# Editing a minibinder against an electron transfer flavoprotein domain

The target is an electron transfer flavoprotein alpha subunit C-terminal domain-containing protein, or possibly one domain of it: MVERRDKAGDEVNLEEAEMLICVGRGVQNKEDLAMIEELAELLTAEIGCTKTPASDWEWFSEERMVGLSGKKCKPSLYVSIGISGQIQHTVGVLDSKIIVTINTDENALMFNITDYGIVGDYAAVVPKLNEKLKSL

The starting design is a minibinder of 74 residues: QRTAAEEFRRSVDRLVAMERDPERRGKRAAFGRAFSEALRVAEERGSERAIPNQASGLLRSYLRYVEELERRRQ

This is the structural model for those sequences.
């Protein structure tokens, strides 16, 4: 069985997404995808990723890869989780209206293009966001 | 007096005002409130970060130029 997280209807066009959440190598536990998938459902956001989760880990179809060699997206709201911010990825989201980032590494290059960032552990931040969103 | 949480909320409120689909409006507004609170908590603990939009615009223009150079070198 393939361990990729391909959903029925994985033909969704990330390039047309209004809200996009992307996952990078900083999300090292596949089980943590559940909290990120919940966030995406609560926001009606599409999920993309960098090269590592698609090509190396095969958690996602390569059609969900965002960046220089992947999709180029311009969502109104882009949420970066565990992404270092190498140019190979960031050029794919430069046209986003609002870029937010959650990353443990205060020196991550992703913060250089980030409008609003939290230096912190996504495993602490995302569940709190989900709980707040469900209570609204 | 404006914090990163307050600036974020204002930015999201502008997106909400432009959204015509009631369901998407509600979800964007909810995220605005939830992430604003997350930013506020981070600020209280000293881990908040905000980057002015004009600085991000200049950097984004530079990165688009670098992207074009990288494509030419393939």
């Amino acid at each position: 069985m393939v361990e990729r997280r391909d959903k029925a209807g994985d033909e969704v066009n990330l390039e047309e997404a209004e809200m996009l959440i992307c996952v990078g190598r900083g999300v090292q536990n596949k089980e943590d995808l559940a909290m990120i998938e919940e966030l995406a459902e609560l926001l009606t956001a599409e999920i993309g990723c960098t090269k590592t989760p698609a090509s190396d880990w095969e958690w996602f179809s390569e059609e969900r890869m965002v960046g220089l060699s992947g999709k180029k997206c311009k969502p109104s709201l882009y949420v970066s989780i565990g992404i270092s911010g190498q140019i190979q990825h960031t050029v794919g989201v430069l046209d986003s209206k609002i870029i937010v980032t959650i990353n443990t590494d205060e020196n991550a290059l992703m913060f250089n293009i980030t409008d609003y960032g939290i230096v912190g552990d996504y495993a602490a931040v995302v569940p709190k966001l989900n709980e707040k969103l469900k209570s609204l | 007096q404006r914090t990163a949480a307050e600036e974020f909320r204002r930015s999201v409120d502008r997106l909400v005002a432009m959204e015509r689909d009631p369901e998407r409006r509600g979800k964007r507004a909810a995220f605005g409130r939830a992430f604003s609170e997350a930013l506020r908590v981070a600020e209280e603990r000293g881990s908040e970060r905000a980057i002015p939009n004009q600085a991000s615009g200049l950097l984004r223009s530079y990165l688009r130029y670098v992207e074009e150079l990288e494509r030419r070198r393939q």

All structures and binding outcomes here are computational predictions, and none comes from an assay.

The site combines strands and helices of the target. Its Tyr116, Gly117, Ile118 and Val119 form one strand, preceded by Ile113, Thr114 and the acidic Asp115. Its Leu43, Leu77, Val100 and Leu129 offer a hydrophobic surface. The binder starts with helix 1 against target Tyr116, helix 2 along the hydrophobic surface and helix 3 by target Leu94 and Ile113.

Each mutant is made from, and compared with, the best design so far, which we call the baseline. Edits are always in the binder.

## The hydrophobic face of helix 2

With Leu39→Ala, the binder's predicted affinity for the target falls sharply. In the baseline, this leucine rests against target Tyr116 and Ile118, while the mutant cannot be placed on the target reliably. Alanine keeps only a methyl group, which is probably too short to reach those side chains.

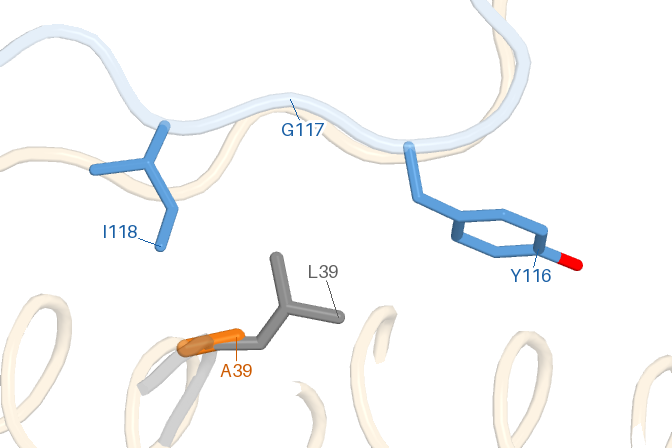
Leu39→Ala beside target Tyr116, Gly117 and Ile118, with the old side chain in gray, the new one in orange and target residues in blue. Dashes in these pictures mark polar contacts in a single prediction; only those that persist from model to model count as bonds in the text.

Under Phe31→Met, computed affinity goes down steeply. The binder's phenylalanine sits against target Leu43 and Leu77, and methionine yields no trustworthy complex. Both residues are hydrophobic, so the difference may lie in shape: a flexible chain is an imperfect substitute for a flat, rigid ring.

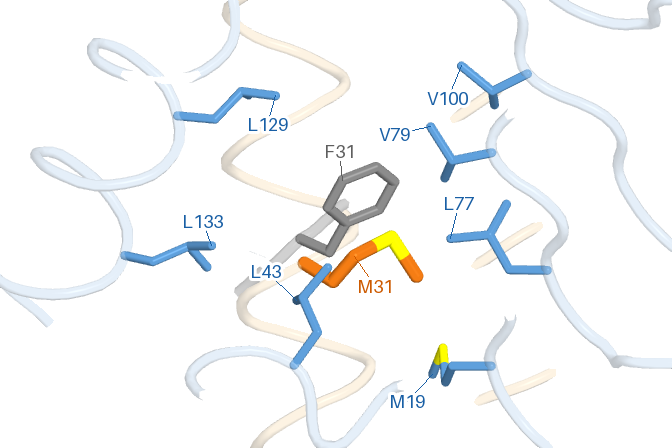
Phe31→Met among target residues including Leu43, Leu77, Val79 and Val100.

## The loop after helix 2 and the flanking helices

For the Ser47→Phe mutant, we'd expect binding to be much weaker than the baseline's. This loop serine has no stable partner, and the new ring only grazes target Val119. Elsewhere, binder Ser11 loses its packing against target Tyr116, and binder Arg60 its hydrogen bond to the backbone of target Leu94. The added bulk seems to disturb the fit while contributing little.

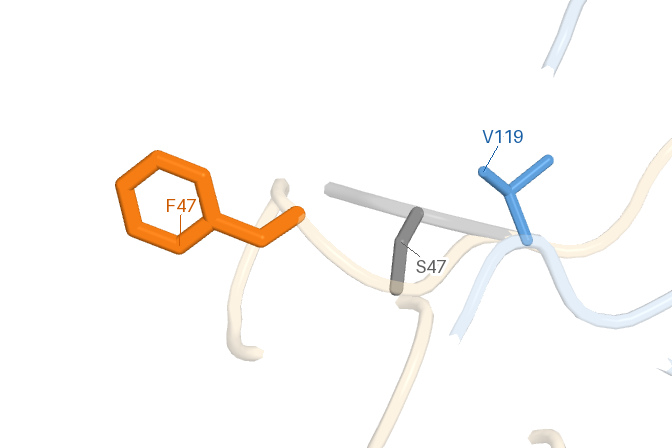
Ser47→Phe near target Val119.

Leu15→Tyr in helix 1 is predicted to make a far poorer binder than the baseline. Leucine touches target Ser76, Lys97 and Ile98, and tyrosine keeps the latter pair but leaves Ser76. The salt bridge from binder Glu37 to target Lys132 also disappears, suggesting that the longer side chain shifts how the binder sits.

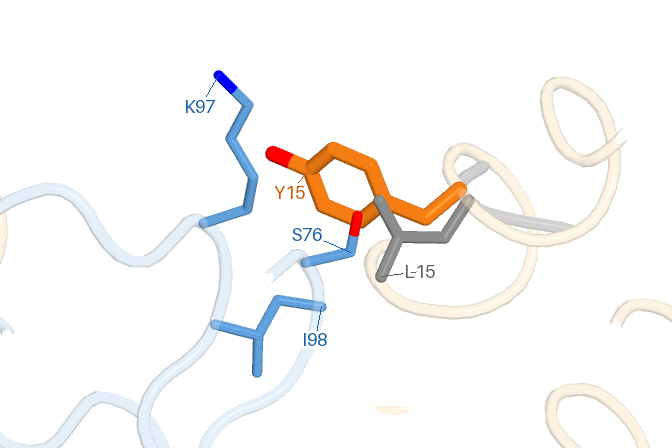
Leu15→Tyr with target Ser76, Lys97 and Ile98.

The Glu70→Val mutant is modelled to engage the target about as strongly as the baseline does. Near the end of helix 3, glutamate lies against target Leu68, whereas valine finds no lasting contact. Other contacts come and go, with binder Phe31 gaining target Val79, for example. The glutamate's contact appears dispensable, and the starting design remains the baseline.

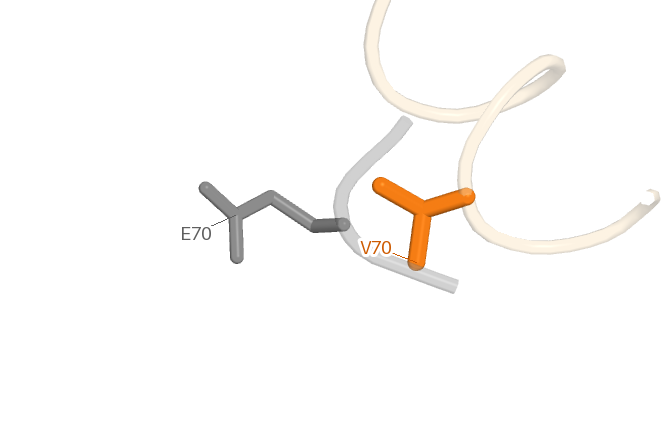
Glu70→Val, with the old binder laid onto the new pose and no target residue close enough to draw.

The predicted outcome of Glu48→Leu is a more stable complex. The loop glutamate has no consistent contact, and leucine only brushes target Gly117. However, binder Arg49 now meets that glycine, and binder Phe8 and Phe31 reach target Ile98 and Leu133, respectively, although binder Ser11 lets go of target Tyr116. Replacing a charge with a nonpolar group may help the loop settle by the target's strand. Leu48 is carried forward.

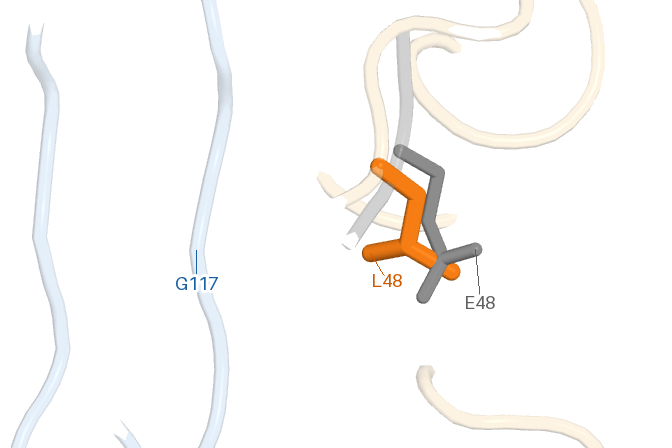
Glu48→Leu next to target Gly117.

## Polar side chains on helices 3 and 2

With Ser56→Gly, predicted affinity stays about where it was. This helix 3 serine makes only glancing contact with target Asn112, so glycine has little to give up locally. Farther along the helix, binder Glu67 loses its salt bridge to target Lys72, while binder Arg60 gains packing against target Ile113. The edit is not kept.

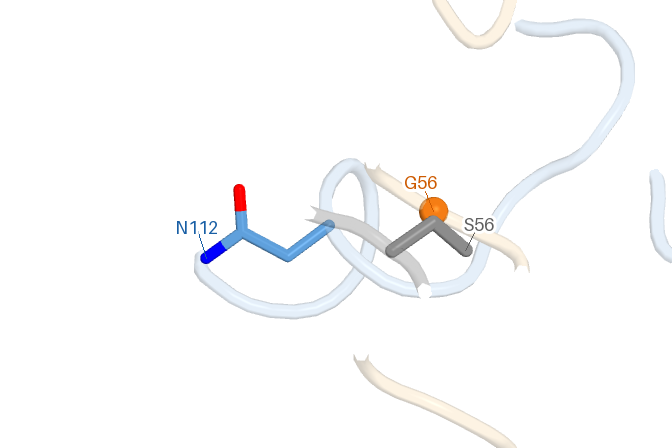
Ser56→Gly near target Asn112.

Under Lys27→Leu, modelled affinity goes down a long way. The helix 2 lysine lies along target Leu42 and Leu43 and hydrogen-bonds to target Thr44 and the backbone of Glu41. Leucine retains only the contact with Leu43. Lysine probably suits this spot because it offers both a long hydrocarbon stem and a polar tip.

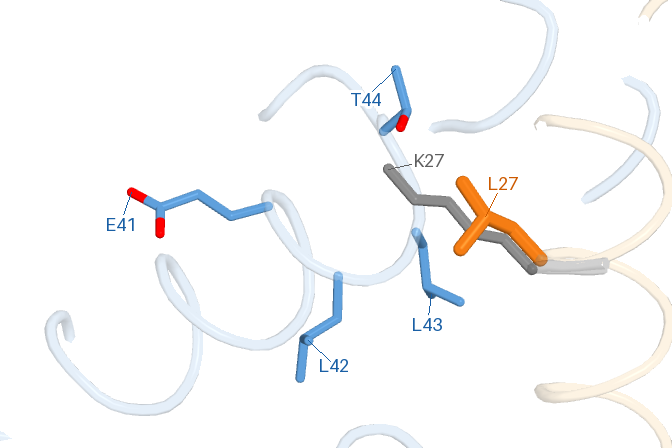
Lys27→Leu with target Glu41, Leu42, Leu43 and Thr44.

## The short strand and the start of helix 3

For the Arg49→Lys mutant, we'd expect binding on par with the baseline's. Either residue in the binder's short strand contacts target Phe111, Gly117 and Val119, hydrogen-bonds to the backbone of target Glu106, and pairs backbone to backbone with Gly117. Lysine adds some packing against Glu106. These long, positive side chains look interchangeable here, and Arg49 stays.

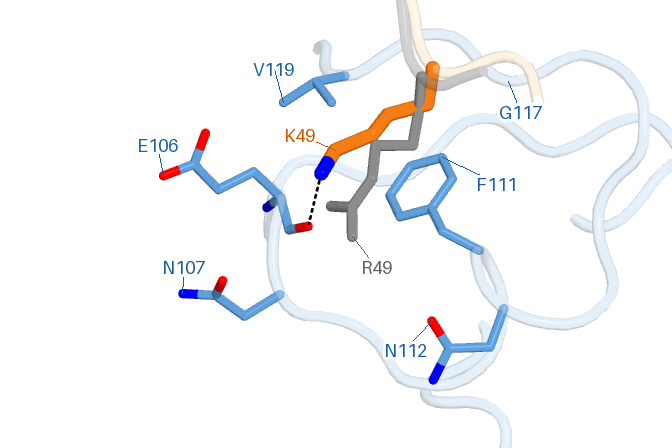
Arg49→Lys among target residues including Glu106, Phe111, Gly117 and Val119.

Pro52→Ala in the same strand is predicted to make a better binder than the baseline. Proline has no steady partner, but alanine nestles against target Tyr116. Binder Ser11 also recovers its hydrogen bond and packing with that tyrosine, though binder Phe8 loses target Ile98 and Val100. Proline restricts the backbone and lacks an amide hydrogen, so replacing it may let the strand lie more comfortably against the target. Ala52 joins Leu48 in the baseline.

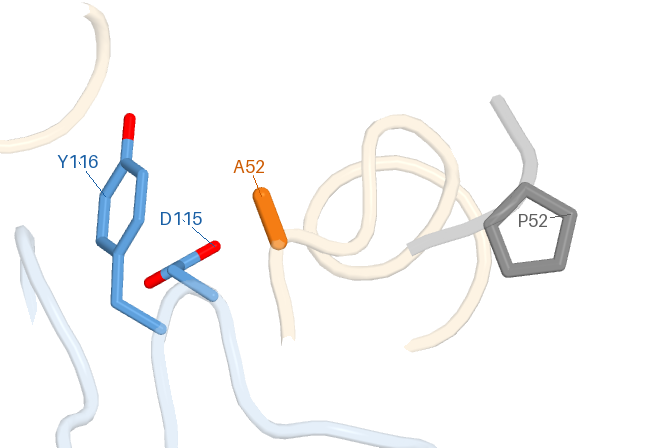
Pro52→Ala by target Asp115 and Tyr116, with the old binder laid onto the new pose.

The Ser56→Tyr mutant is expected to engage the target far less strongly than the baseline does. In the updated baseline, the serine sits close against target Ile113, Thr114 and Asp115 and hydrogen-bonds to the aspartate. With tyrosine, no dependable binding arrangement emerges. There is probably too little room for an aromatic ring.

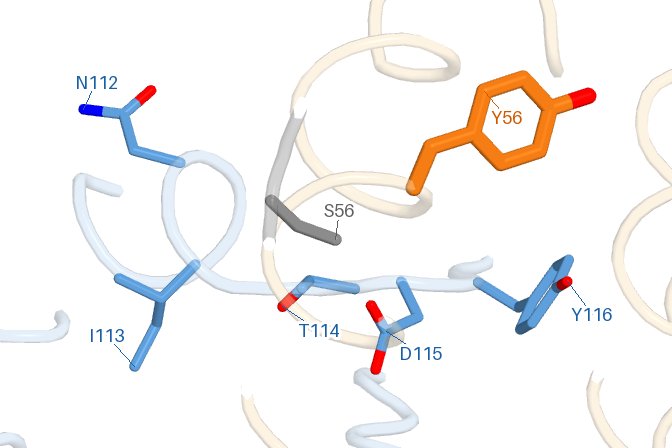
Ser56→Tyr by target Asn112 through Tyr116, with the mutant laid onto the earlier design's pose.

Ser56→Gly, tried on this baseline, leaves the predicted stability of the complex essentially unchanged. Glycine gives up the hydrogen bond to target Asp115 and only skims the surrounding residues, while binder Asn53 gains a hydrogen bond to the backbone of target Thr114. Together with the tyrosine result, this suggests that small size matters more here than the hydroxyl group. Ser56 is retained.

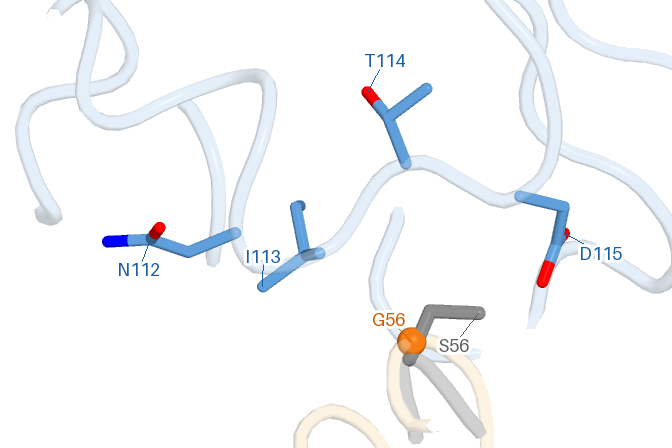
Ser56→Gly with target Asn112, Ile113, Thr114 and Asp115.

## Along helix 2 and around target Tyr116

With Leu39→Trp, the binder's computed affinity falls steeply. The baseline leucine now leans on target Ile118. Tryptophan contacts target Tyr116 instead, and binder Glu7 and Ser11 lose their packing there, along with the serine's hydrogen bond. The large ring may displace these helix 1 residues. Since alanine also fares badly, position 39 seems to need a medium-sized hydrophobic group.

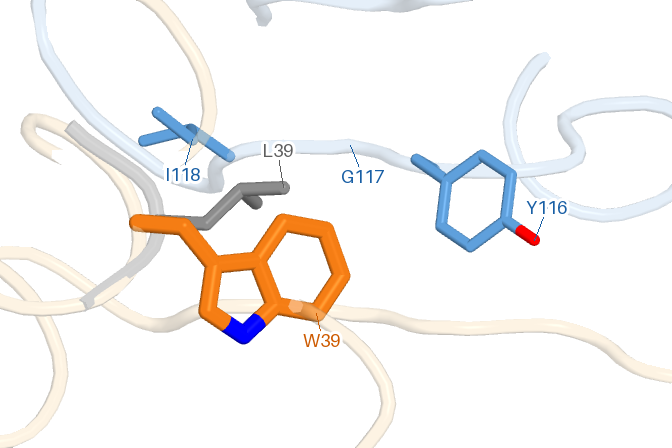
Leu39→Trp with target Tyr116, Gly117 and Ile118.

Under Arg24→His, predicted affinity goes down sharply. This helix 2 arginine has no persistent contact with the target, and the mutant's placement is too uncertain to interpret. The contacts do not explain this result.

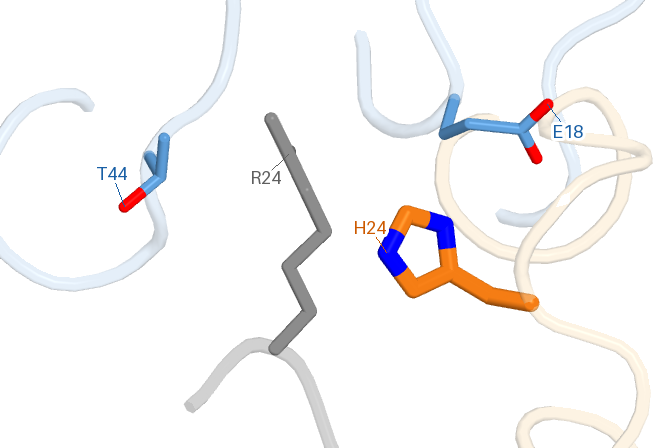
Arg24→His near target Glu18 and Thr44, with the mutant laid onto the earlier design's pose.

For the Ala52→Leu mutant, we'd expect much weaker binding than the baseline's. Alanine's methyl group fits against target Tyr116, whereas leucine gives no credible bound structure. A larger, branched side chain plausibly holds the binder's strand too far from the target's.

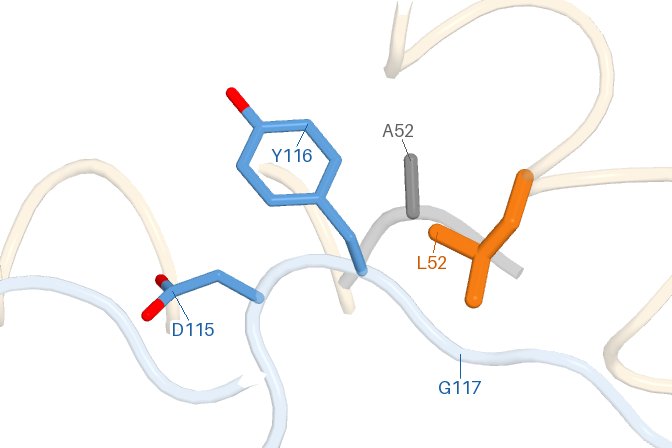
Ala52→Leu with target Asp115, Tyr116 and Gly117.

Phe31→Trp in helix 2 is predicted to make a far poorer binder than the baseline. Phenylalanine now contacts target Leu43, Leu77 and Val79, and the tryptophan mutant has no well-defined position on the target. With methionine also strongly disfavored, neither hydrophobicity nor aromaticity seems sufficient. This patch appears to select for phenylalanine's size and shape.

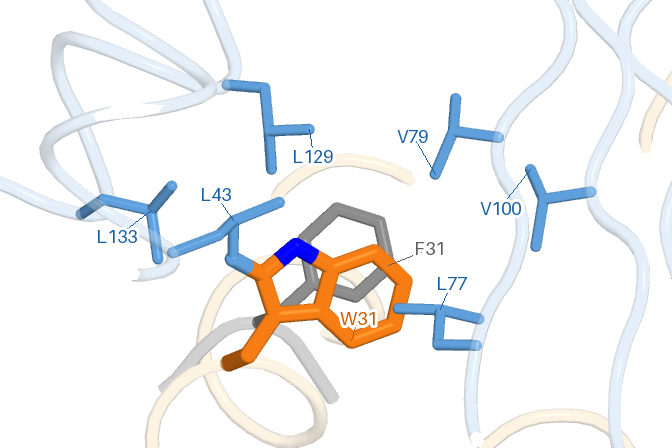
Phe31→Trp among target residues including Leu43, Leu77, Val79 and Val100.

The Arg28→Phe mutant is modelled to engage the target more strongly than the baseline does. This helix 2 arginine forms a salt bridge with target Glu18 in the starting design, but in the baseline it hardly reaches target Glu18 and Met19. Phenylalanine settles against target Met19, Ser76 and Leu77. Covering this largely nonpolar patch apparently outweighs the loss of the hydrogen bond from binder Lys27 to target Thr44. Phe28 is carried forward.

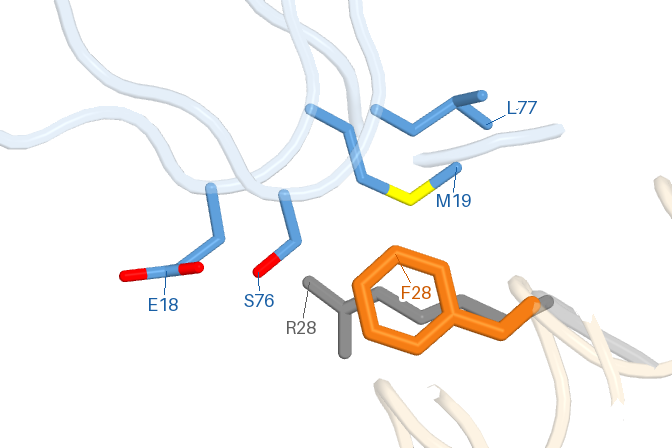
Arg28→Phe with target Glu18, Met19, Ser76 and Leu77.

The computed outcome of Glu37→Asp is a complex of about the same stability. The helix 2 glutamate both lies against target Lys132 and forms a salt bridge with it. The shorter aspartate loses the packing but keeps the charge pairing, which seems to be enough. Glu37 stays.

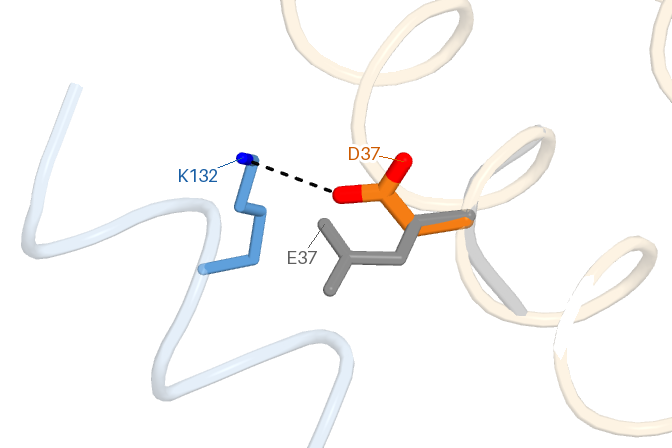
Glu37→Asp beside target Lys132.

With Ser56→Gly on the baseline carrying Phe28, predicted affinity again stays about level. Serine's close fit and its hydrogen bond to target Asp115 give way to faint contacts with target Asn112 through Asp115. Binder Asn53 gains no hydrogen bond this time, which supports the idea that the hydroxyl is optional. The baseline is unchanged.

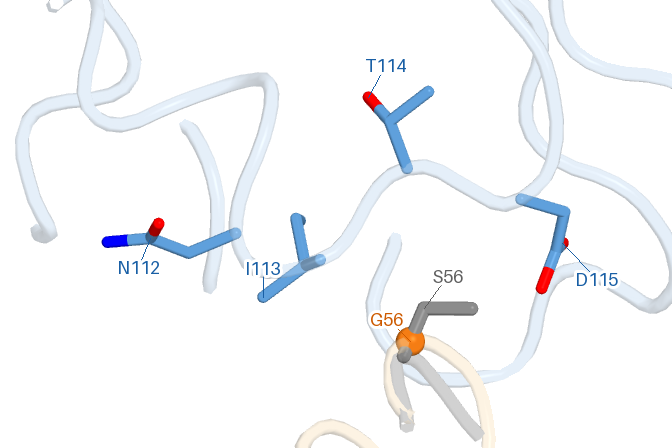
Ser56→Gly alongside target Asn112, Ile113, Thr114 and Asp115.

## The whole interface

The best design overall carries Glu48→Leu, Pro52→Ala and Arg28→Phe, and it is predicted to bind far better than the starting design.

Its sequence is: QRTAAEEFRRSVDRLVAMERDPERRGKFAAFGRAFSEALRVAEERGSLRAIANQASGLLRSYLRYVEELERRRQ

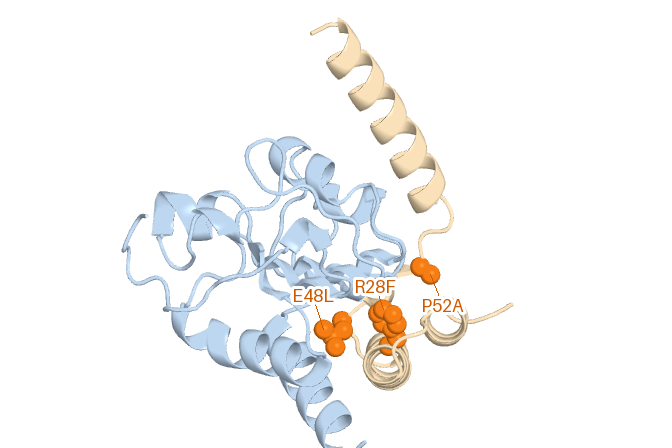
The final complex, with the target in pale blue, the binder in pale orange and the side chains changed from the start (Phe28, Leu48 and Ala52) as orange spheres.

The predictions favor a closely fitted hydrophobic face on helix 2. Binder Phe28 covers target Met19 and Leu77, binder Phe31 fits among target Leu43, Leu77, Val79 and Val100, and binder Leu39 meets target Ile118. Binder Phe35 shares this face, though no edit tests it. At the edges, the models prefer lysine to leucine at binder position 27 and accept either acidic residue at position 37, opposite target Lys132.

Along the target's strand, the predictions favor a nonpolar residue at binder position 48 and alanine at 52. In the final model, binder Leu48 lies against target Ile118, Gly120 and Val125. Binder Arg49, Ile51 and Asn53 make backbone hydrogen bonds with target Val119, Gly117 and Asp115, respectively. Binder position 49 tolerates lysine, and position 56 suits a small residue, either serine or glycine.

The edits to avoid, according to these models, are added bulk at binder positions 15, 47, 52 and 56, a change of size or shape at 31 and 39, and histidine at 24. For this target, the predictions favor hydrophobic side chains sized to the available surface, with small residues where the two backbones come close.